Side-chain choices in a minibinder against an Aha1-like domain

The target is an Actinomycetota protein containing an Activator of Hsp90 ATPase homologue 1/2-like C-terminal domain. The site spans helices, strands and loops, with a largely nonpolar middle and several acidic residues around the rim.

Target sequence: MNTTTTSPEATIVADEKLPIIRVTRDFAATPAQLMRAHLDPELYVRWVGPNGTEATIDVWDVRDGGSWRFVGSGQDGQEYAFRGCFHRIGEDTIVQTFTWEGMPEEVSLETVRFEDLGDGRTRLHGQSLVDSFESRDAWLRSGMEVGVNDGYAKIDQLLTEGAL

Starting binder, 76 residues: GKAEVAAIIRREGAEFLDRLARQPSDDPGHEARIKAFAAFFDFFIKYKLDRPGADPAENLDNFRAYLAWDKRKLLR

Co-folded model of the target and the binder:
Amino acid sequence: MNTTTTSPEATIVADEKLPIIRVTRDFAATPAQLMRAHLDPELYVRWVGPNGTEATIDVWDVRDGGSWRFVGSGQDGQEYAFRGCFHRIGEDTIVQTFTWEGMPEEVSLETVRFEDLGDGRTRLHGQSLVDSFESRDAWLRSGMEVGVNDGYAKIDQLLTEGAL
Amino acid sequence: GKAEVAAIIRREGAEFLDRLARQPSDDPGHEARIKAFAAFFDFFIKYKLDRPGADPAENLDNFRAYLAWDKRKLLR
Repeated sequence: MNTTTTSPEATIVADEKLPIIRVTRDFAATPAQLMRAHLDPELYVRWVGPNGTEATIDVWDVRDGGSWRFVGSGQDGQEYAFRGCFHRIGEDTIVQTFTWEGMPEEVSLETVRFEDLGDGRTRLHGQSLVDSFESRDAWLRSGMEVGVNDGYAKIDQLLTEGAL
Repeated sequence: GKAEVAAIIRREGAEFLDRLARQPSDDPGHEARIKAFAAFFDFFIKYKLDRPGADPAENLDNFRAYLAWDKRKLLR
């Protein structure tokens, strides 16, 4: 039965002293499952972005120094693209640059870490270090939380399906 | 309401895009930027404003603050 249920929302907060956005969200998953969700291009395109959008991978070179790029599209065919480089892929951590191609001169450093809580549960810790306070605040007002929360709810669905 | 805010966002977004398009640019990505912002404004309306529980006044304030920052960076 595929009913819509209330999914937990991520906690998204602005740091008071640095141009950082901090994200936390708990999952009924292991760190390895969440690493797969973030690194496997066939899984990533299934969850990234707001509900009703589709994503396709252009480049997805999963290694330290590898490039990545994906293109999202809405129902009316409008496209948006994000790109970056994987800086470090650890056991429970991914560090990468992130740029929206509408503002290609801006970059953030994205760190995601998966804290094992035990009992098949994991806490995601996200940190976006944005290149200025102004750009950080613009991201927070852009509606980024929609894509984040919709995407994480789709990760929950992939877990339920046994795809992770 | 949401319909009125959507109309404001479309109007203010279109004004920004028109000003941006009229600026001289030798950046090969200039046209792609304009398309990216047009897509973003549509997504803001469809996926943030037109969402159950969304506060129209809060979203208009967020949109205007966001747009003001982009204007400072991109418009002469």

All structures and outcomes here come from computational predictions assessed at the interface, and none is measured.

The binder engages the target mainly through its second and third helices. Each variant makes swaps in the parent, meaning the best binder so far, and is compared with it.

It seems that phenylalanine 37 to leucine, asparagine 62 to aspartate and tryptophan 69 to tyrosine, placed in the parent, are very unfavorable to predicted binding. In the parent, Phe37 rests on target Trp100 and Met103, Asn62 on target Arg141, and Trp69 on target Glu134 and Ala138. Smaller side chains may cover less surface, but the variant cannot be placed reliably, so its contacts are unknown.

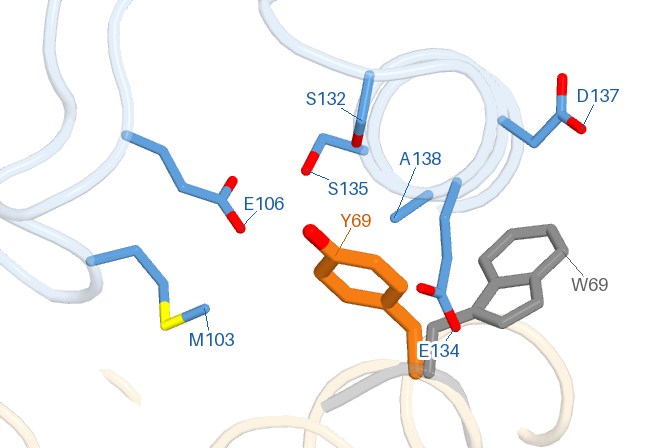
Tryptophan 69 to tyrosine is overlaid on the parent's pose, with the old side chain gray, the new one orange, and target residues including Glu134 and Ala138 blue. Dashes in these pictures mark polar contacts in a single prediction; the discussion ignores those that don't recur across predictions.

Computed against the parent, phenylalanine 37 to leucine with alanine 39 to aspartate is strongly negative for binding. Binder Ala39, on the second helix, only grazes target Gln78 and Glu79. The pair adds a charge and removes an aromatic ring, and no dependable complex shows which matters.

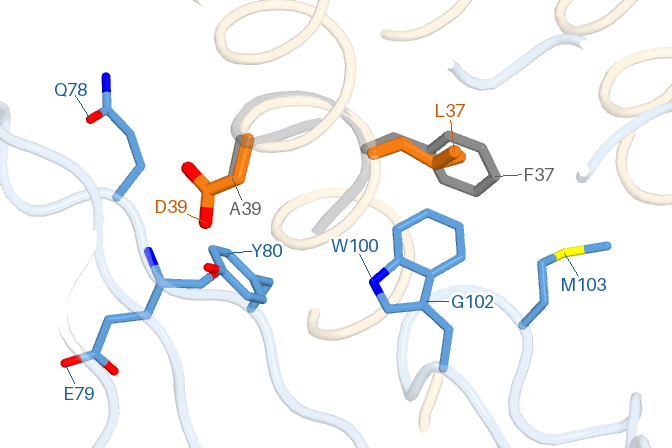
Leucine 37 and aspartate 39 are overlaid on the parent near target Gln78, Glu79 and Trp100.

As far as predicted binding goes, phenylalanine 37 to leucine with tyrosine 66 to phenylalanine is highly detrimental. Binder Tyr66, on the third helix, lies against target Ala138 and Ser142. Phenylalanine keeps its ring and drops its hydroxyl, but the variant's placement is too uncertain to explain the loss.

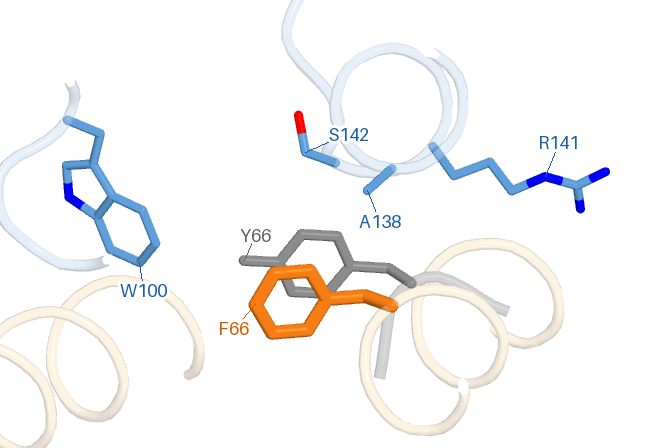
Tyrosine 66 to phenylalanine is overlaid near target Ala138 and Ser142.

Phenylalanine 37 to leucine, aspartate 61 to glutamate and asparagine 62 to aspartate seem very unfavorable to modelled binding. Binder Asp61 brushes target Arg141, which binder Asn62 contacts more fully. Acids beside an arginine look attractive on paper, yet no convincing pose emerges.

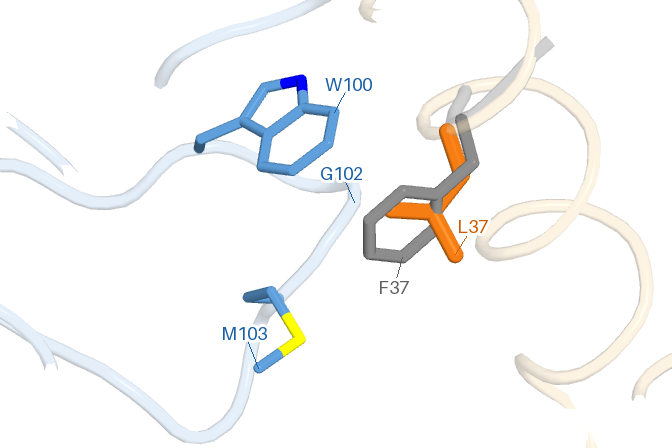
Phenylalanine 37 to leucine is overlaid near target Trp100 and Met103.

For arginine 51 to valine with lysine 73 to serine, the computed outcome is strongly negative. The parent's loop residue Arg51 forms a salt bridge with target Asp150, as its Lys73 does with target Glu106. Short, neutral side chains cannot make these bridges, which may be why the variant finds no clear position.

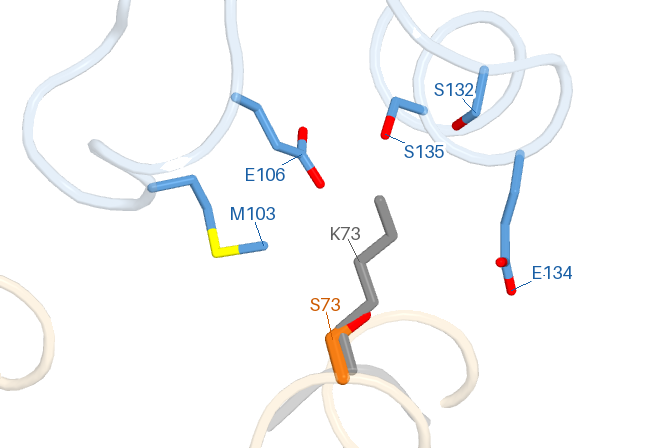
Lysine 73 to serine is overlaid near target Met103 and Glu106.

For binding the target, tyrosine 66 to phenylalanine with tryptophan 69 to tyrosine is predicted to be highly detrimental. Both parent rings meet the target helix around Ala138. Although both swaps preserve aromatic character, the resulting pose is unreliable and the cause stays open.

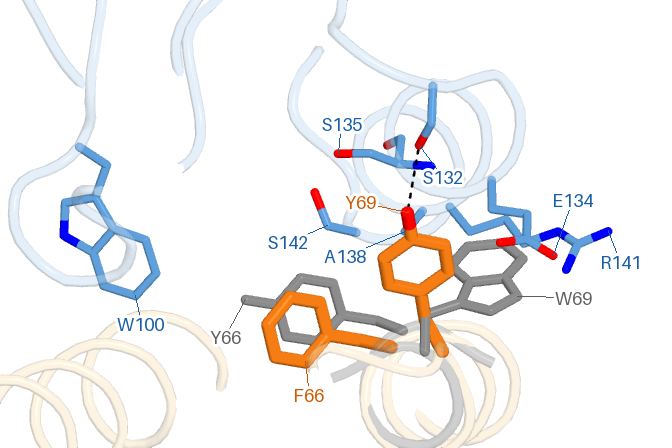
The swaps to phenylalanine 66 and tyrosine 69 appear with target Glu134, Ala138 and Ser142.

It seems that alanine 39 to leucine with arginine 72 to lysine is very unfavorable to predicted binding. Leucine adds bulk beside target Gln78 and Glu79, while lysine keeps the charge but shortens the side chain that pairs with target Glu134. Without a trustworthy pose, neither can be singled out.

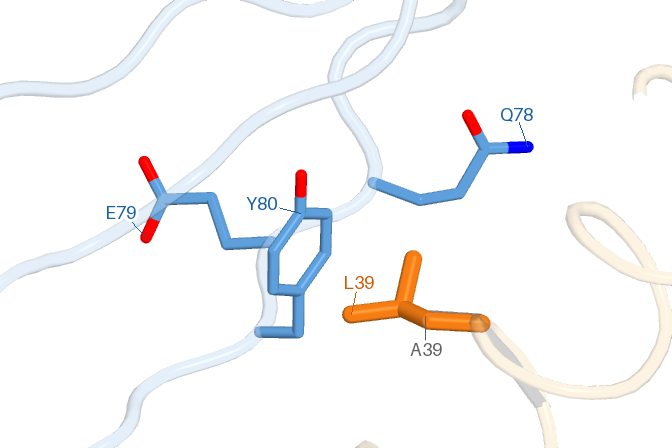
Alanine 39 to leucine is overlaid near target Gln78, Glu79 and Tyr80.

Computed against the parent, tyrosine 47 to glutamine, tryptophan 69 to lysine and lysine 73 to aspartate are strongly negative for binding. Binder Tyr47 normally covers target Pro50, Gly52 and Thr53. The new geometry is unresolved, but lost ring packing and an acid facing target Glu106 are plausible costs.

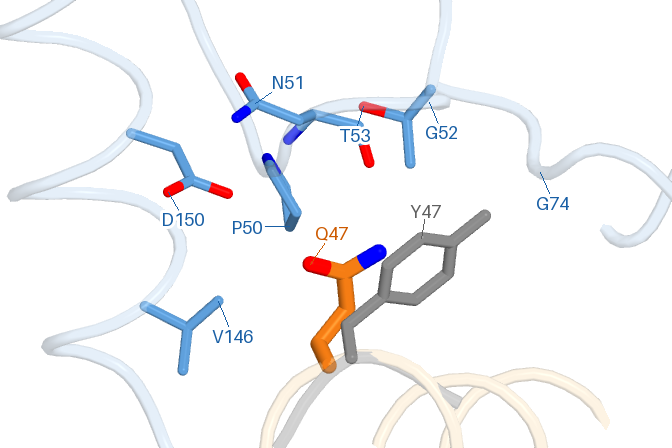
Tyrosine 47 to glutamine is overlaid near target Pro50, Gly52 and Thr53.

As far as modelled binding goes, tyrosine 47 to threonine, tryptophan 69 to threonine and leucine 74 to tryptophan are highly detrimental. Large rings give way to small side chains, while binder Leu74, which touches target Met103, becomes much bulkier. Gaps or crowding could result, though no firm pose confirms either.

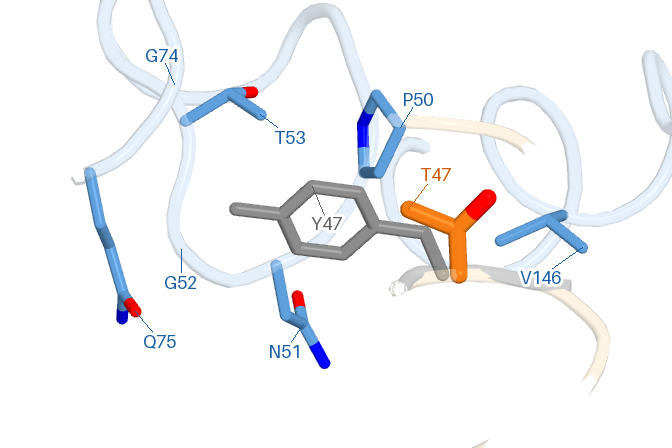
Tyrosine 47 to threonine is overlaid near target Pro50 and Thr53.

Placed in the parent, phenylalanine 37 to leucine with asparagine 62 to aspartate seems very unfavorable to predicted binding. This repeats the first variant's changes near target Trp100 and Arg141 while keeping binder Trp69. Placement is again uncertain, so retaining that tryptophan is not enough.

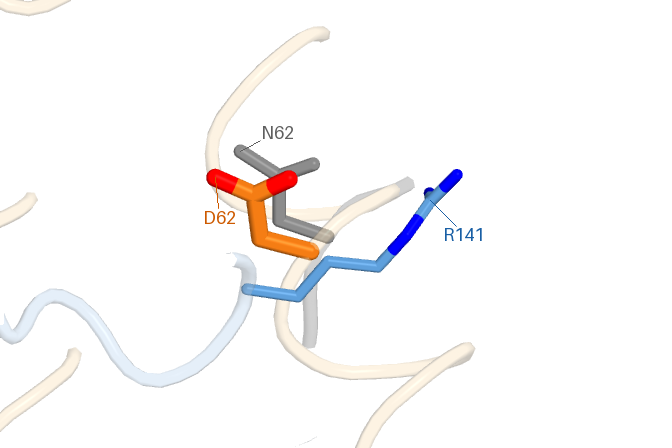
Asparagine 62 to aspartate is overlaid near target Arg141.

Computed against the parent, phenylalanine 37 to leucine, alanine 39 to aspartate and aspartate 70 to leucine are strongly positive for binding. Binder Leu37 keeps the contact with target Trp100 but gives up Met103. Binder Leu70 now packs against that methionine, which Asp70 hardly reached. Binder Asp39 settles against target Gln78 and hydrogen bonds to the backbone of Glu79, and binder Lys46 gains packing on target Gln75.

Compare the second variant, which differs only in retaining Asp70. In this background, leucine 70 makes the difference, probably because a nonpolar side chain suits a methionine neighbor better than a carboxylate does. The separate value of the other swaps is unknown. All three pass into the new parent.

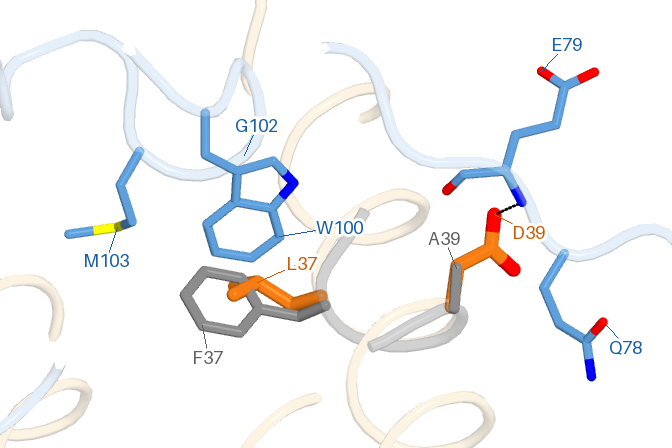
The swaps to leucine 37 and aspartate 39 appear with target Gln78, Glu79, Trp100 and Met103.

For binding the target, arginine 33 to valine, tyrosine 66 to leucine and arginine 72 to lysine are predicted to be highly detrimental. Binder Arg33 hydrogen bonds to the backbone of target Gly102 and forms a salt bridge with Glu105. Valine can do neither, but a ring also disappears at position 66, and no reliable structure separates the effects.

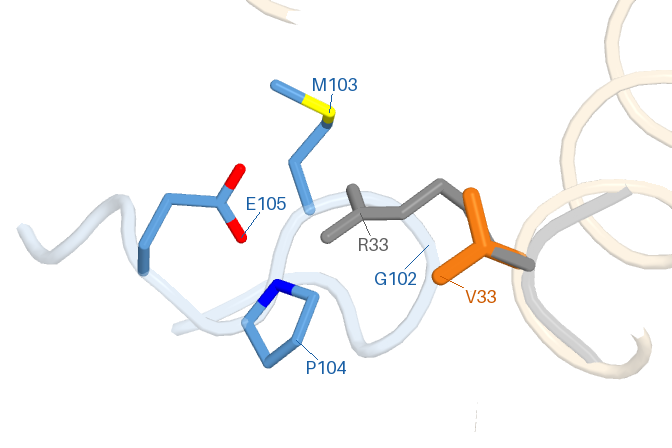
Arginine 33 to valine is overlaid near target Gly102 and Glu105.

It seems that arginine 33 to valine, lysine 46 to arginine and lysine 48 to arginine are very unfavorable to computed binding. The parent's Lys46 and Lys48 pair with target Asp76 and Glu145, respectively. Their charges survive, so suspicion falls on losing binder Arg33, although that swap is not isolated and the pose is uncertain.

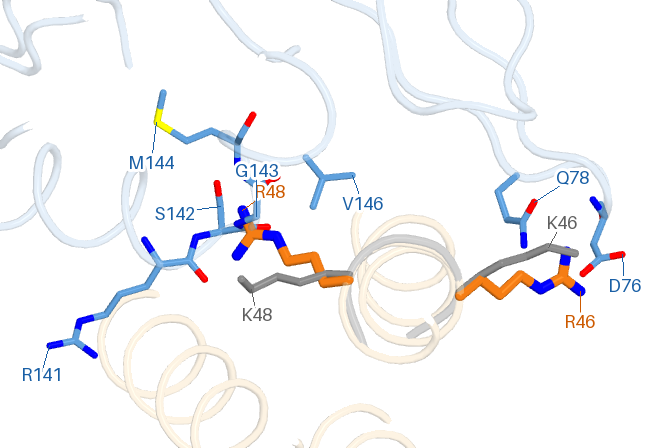
Arginines 46 and 48 are overlaid on the parent near target Asp76, Gly143 and Val146.

For lysine 46 to glutamate with tryptophan 69 to tyrosine, the computed outcome is about flat. Binder Glu46 loses the contacts with target Gln75 and replaces the salt bridge to Asp76 with a nearby like charge, but hydrogen bonds to target Gln78. Binder Tyr69 retains most of the tryptophan's packing and hydrogen bonds to target Glu106. Gains and losses may cancel, and the parent stays.

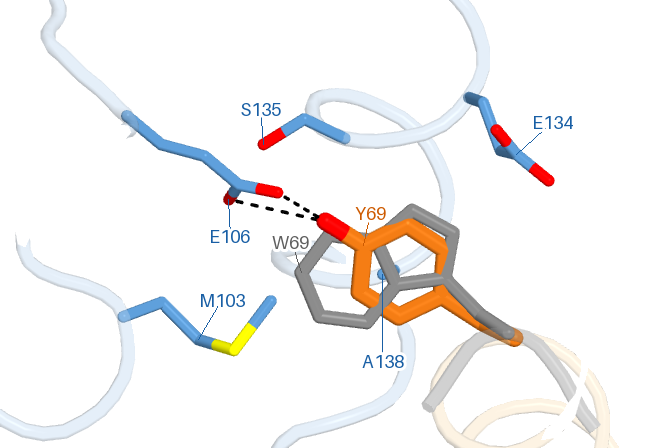
Tryptophan 69 to tyrosine appears with target Met103, Glu106, Glu134 and Ala138.

As far as predicted binding goes, tyrosine 47 to serine with tyrosine 66 to phenylalanine is beneficial. Binder Ser47 only skims target Pro50 and Val146, giving up the tyrosine's packing and its hydrogen bond to the backbone of target Gln75. Binder Phe66 keeps target Ala138 and Ser142 and adds Trp139, a suitable neighbor for a nonpolar ring.

Elsewhere, binder Asp39 gains a backbone hydrogen bond with target Tyr80, binder Asp42 bonds to target Gln78, and binder Phe43 reaches target Gly143, while binder Lys46 stops packing on target Gln75. The second helix may be seating better, but neither swap can take sole credit. Both enter the new parent.

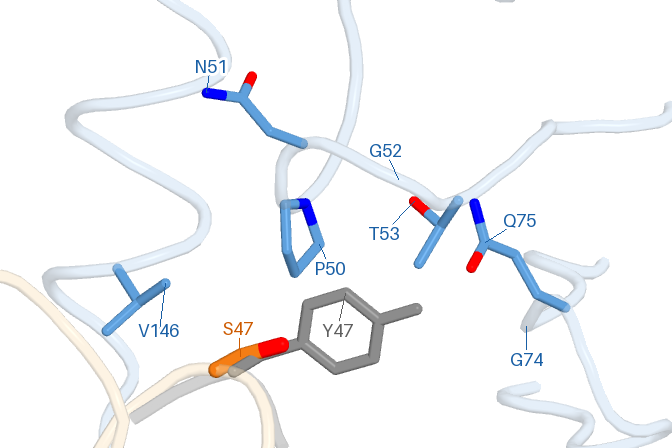
Tyrosine 47 to serine appears with target Pro50, Thr53, Gln75 and Val146.

Arginine 33 to methionine, phenylalanine 43 to glutamine and arginine 72 to lysine seem very unfavorable to predicted binding. Binder Met33 touches target Trp100 and Gly102 but loses the arginine's polar bonds. Binder Phe43 nestles among target Pro50, Tyr80, Gly143 and Val146, whereas Gln43 scarcely reaches the surface. Despite some new contacts nearby, binder Asp39 loses its backbone hydrogen bonds and binder Phe40 leaves target Trp100. Binder Lys72 still pairs with target Glu134, so the other swaps are the likelier causes. The parent stays.

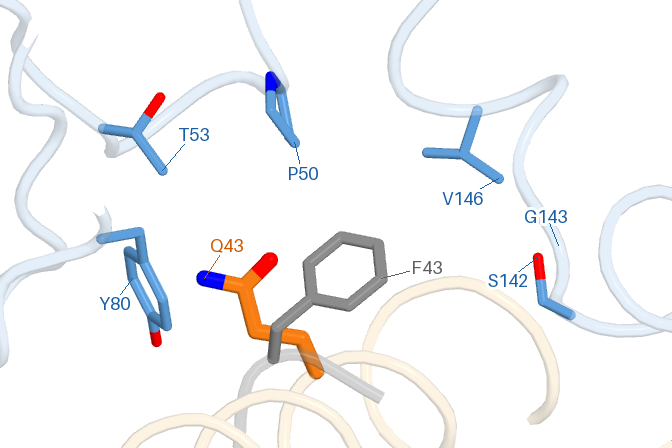
Phenylalanine 43 to glutamine appears with target Pro50, Tyr80, Gly143 and Val146.

The best design overall carries Leu37, Asp39, Ser47, Phe66 and Leu70. Its interface is confidently modelled, and it is predicted to bind far better than the start.

Final binder: GKAEVAAIIRREGAEFLDRLARQPSDDPGHEARIKALADFFDFFIKSKLDRPGADPAENLDNFRAFLAWLKRKLLR

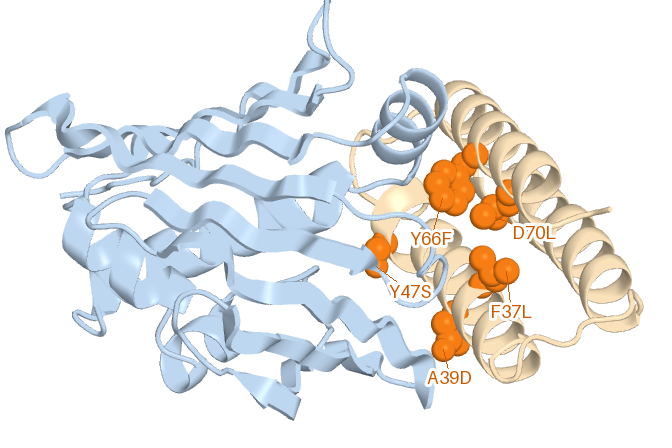
The final complex shows the target in pale blue, the binder in pale orange, and side chains that differ from the start as orange spheres.

The predictions favor a nonpolar center. Binder Leu37 and Phe40 cover target Trp100, binder Phe43 fills the patch near target Pro50 and Tyr80, and rings at binder positions 66 and 69 lie around target Ala138. The clearest preference is for leucine over aspartate at position 70, beside target Met103. Context matters: Leu37, Phe66 and Tyr69 each occur in poor variants, yet are accommodated in others that carry Leu70. Position 47 can be small, at least alongside Phe66.

Around that center, the favored designs use binder Asp39 and Asp42 to hydrogen bond with the target strand from Gln78 to Tyr80. They keep long, positive side chains at binder positions 33, 48, 51, 72 and 73, facing target Glu105, Glu145, Asp150, Glu134 and Glu106, respectively, while the charge at 46 appears more negotiable. Although the evidence comes from combined swaps, the predictions argue against removing the charges at 33, 51 and 73, or replacing the rings at 43, 66 and 69 with nonaromatic side chains.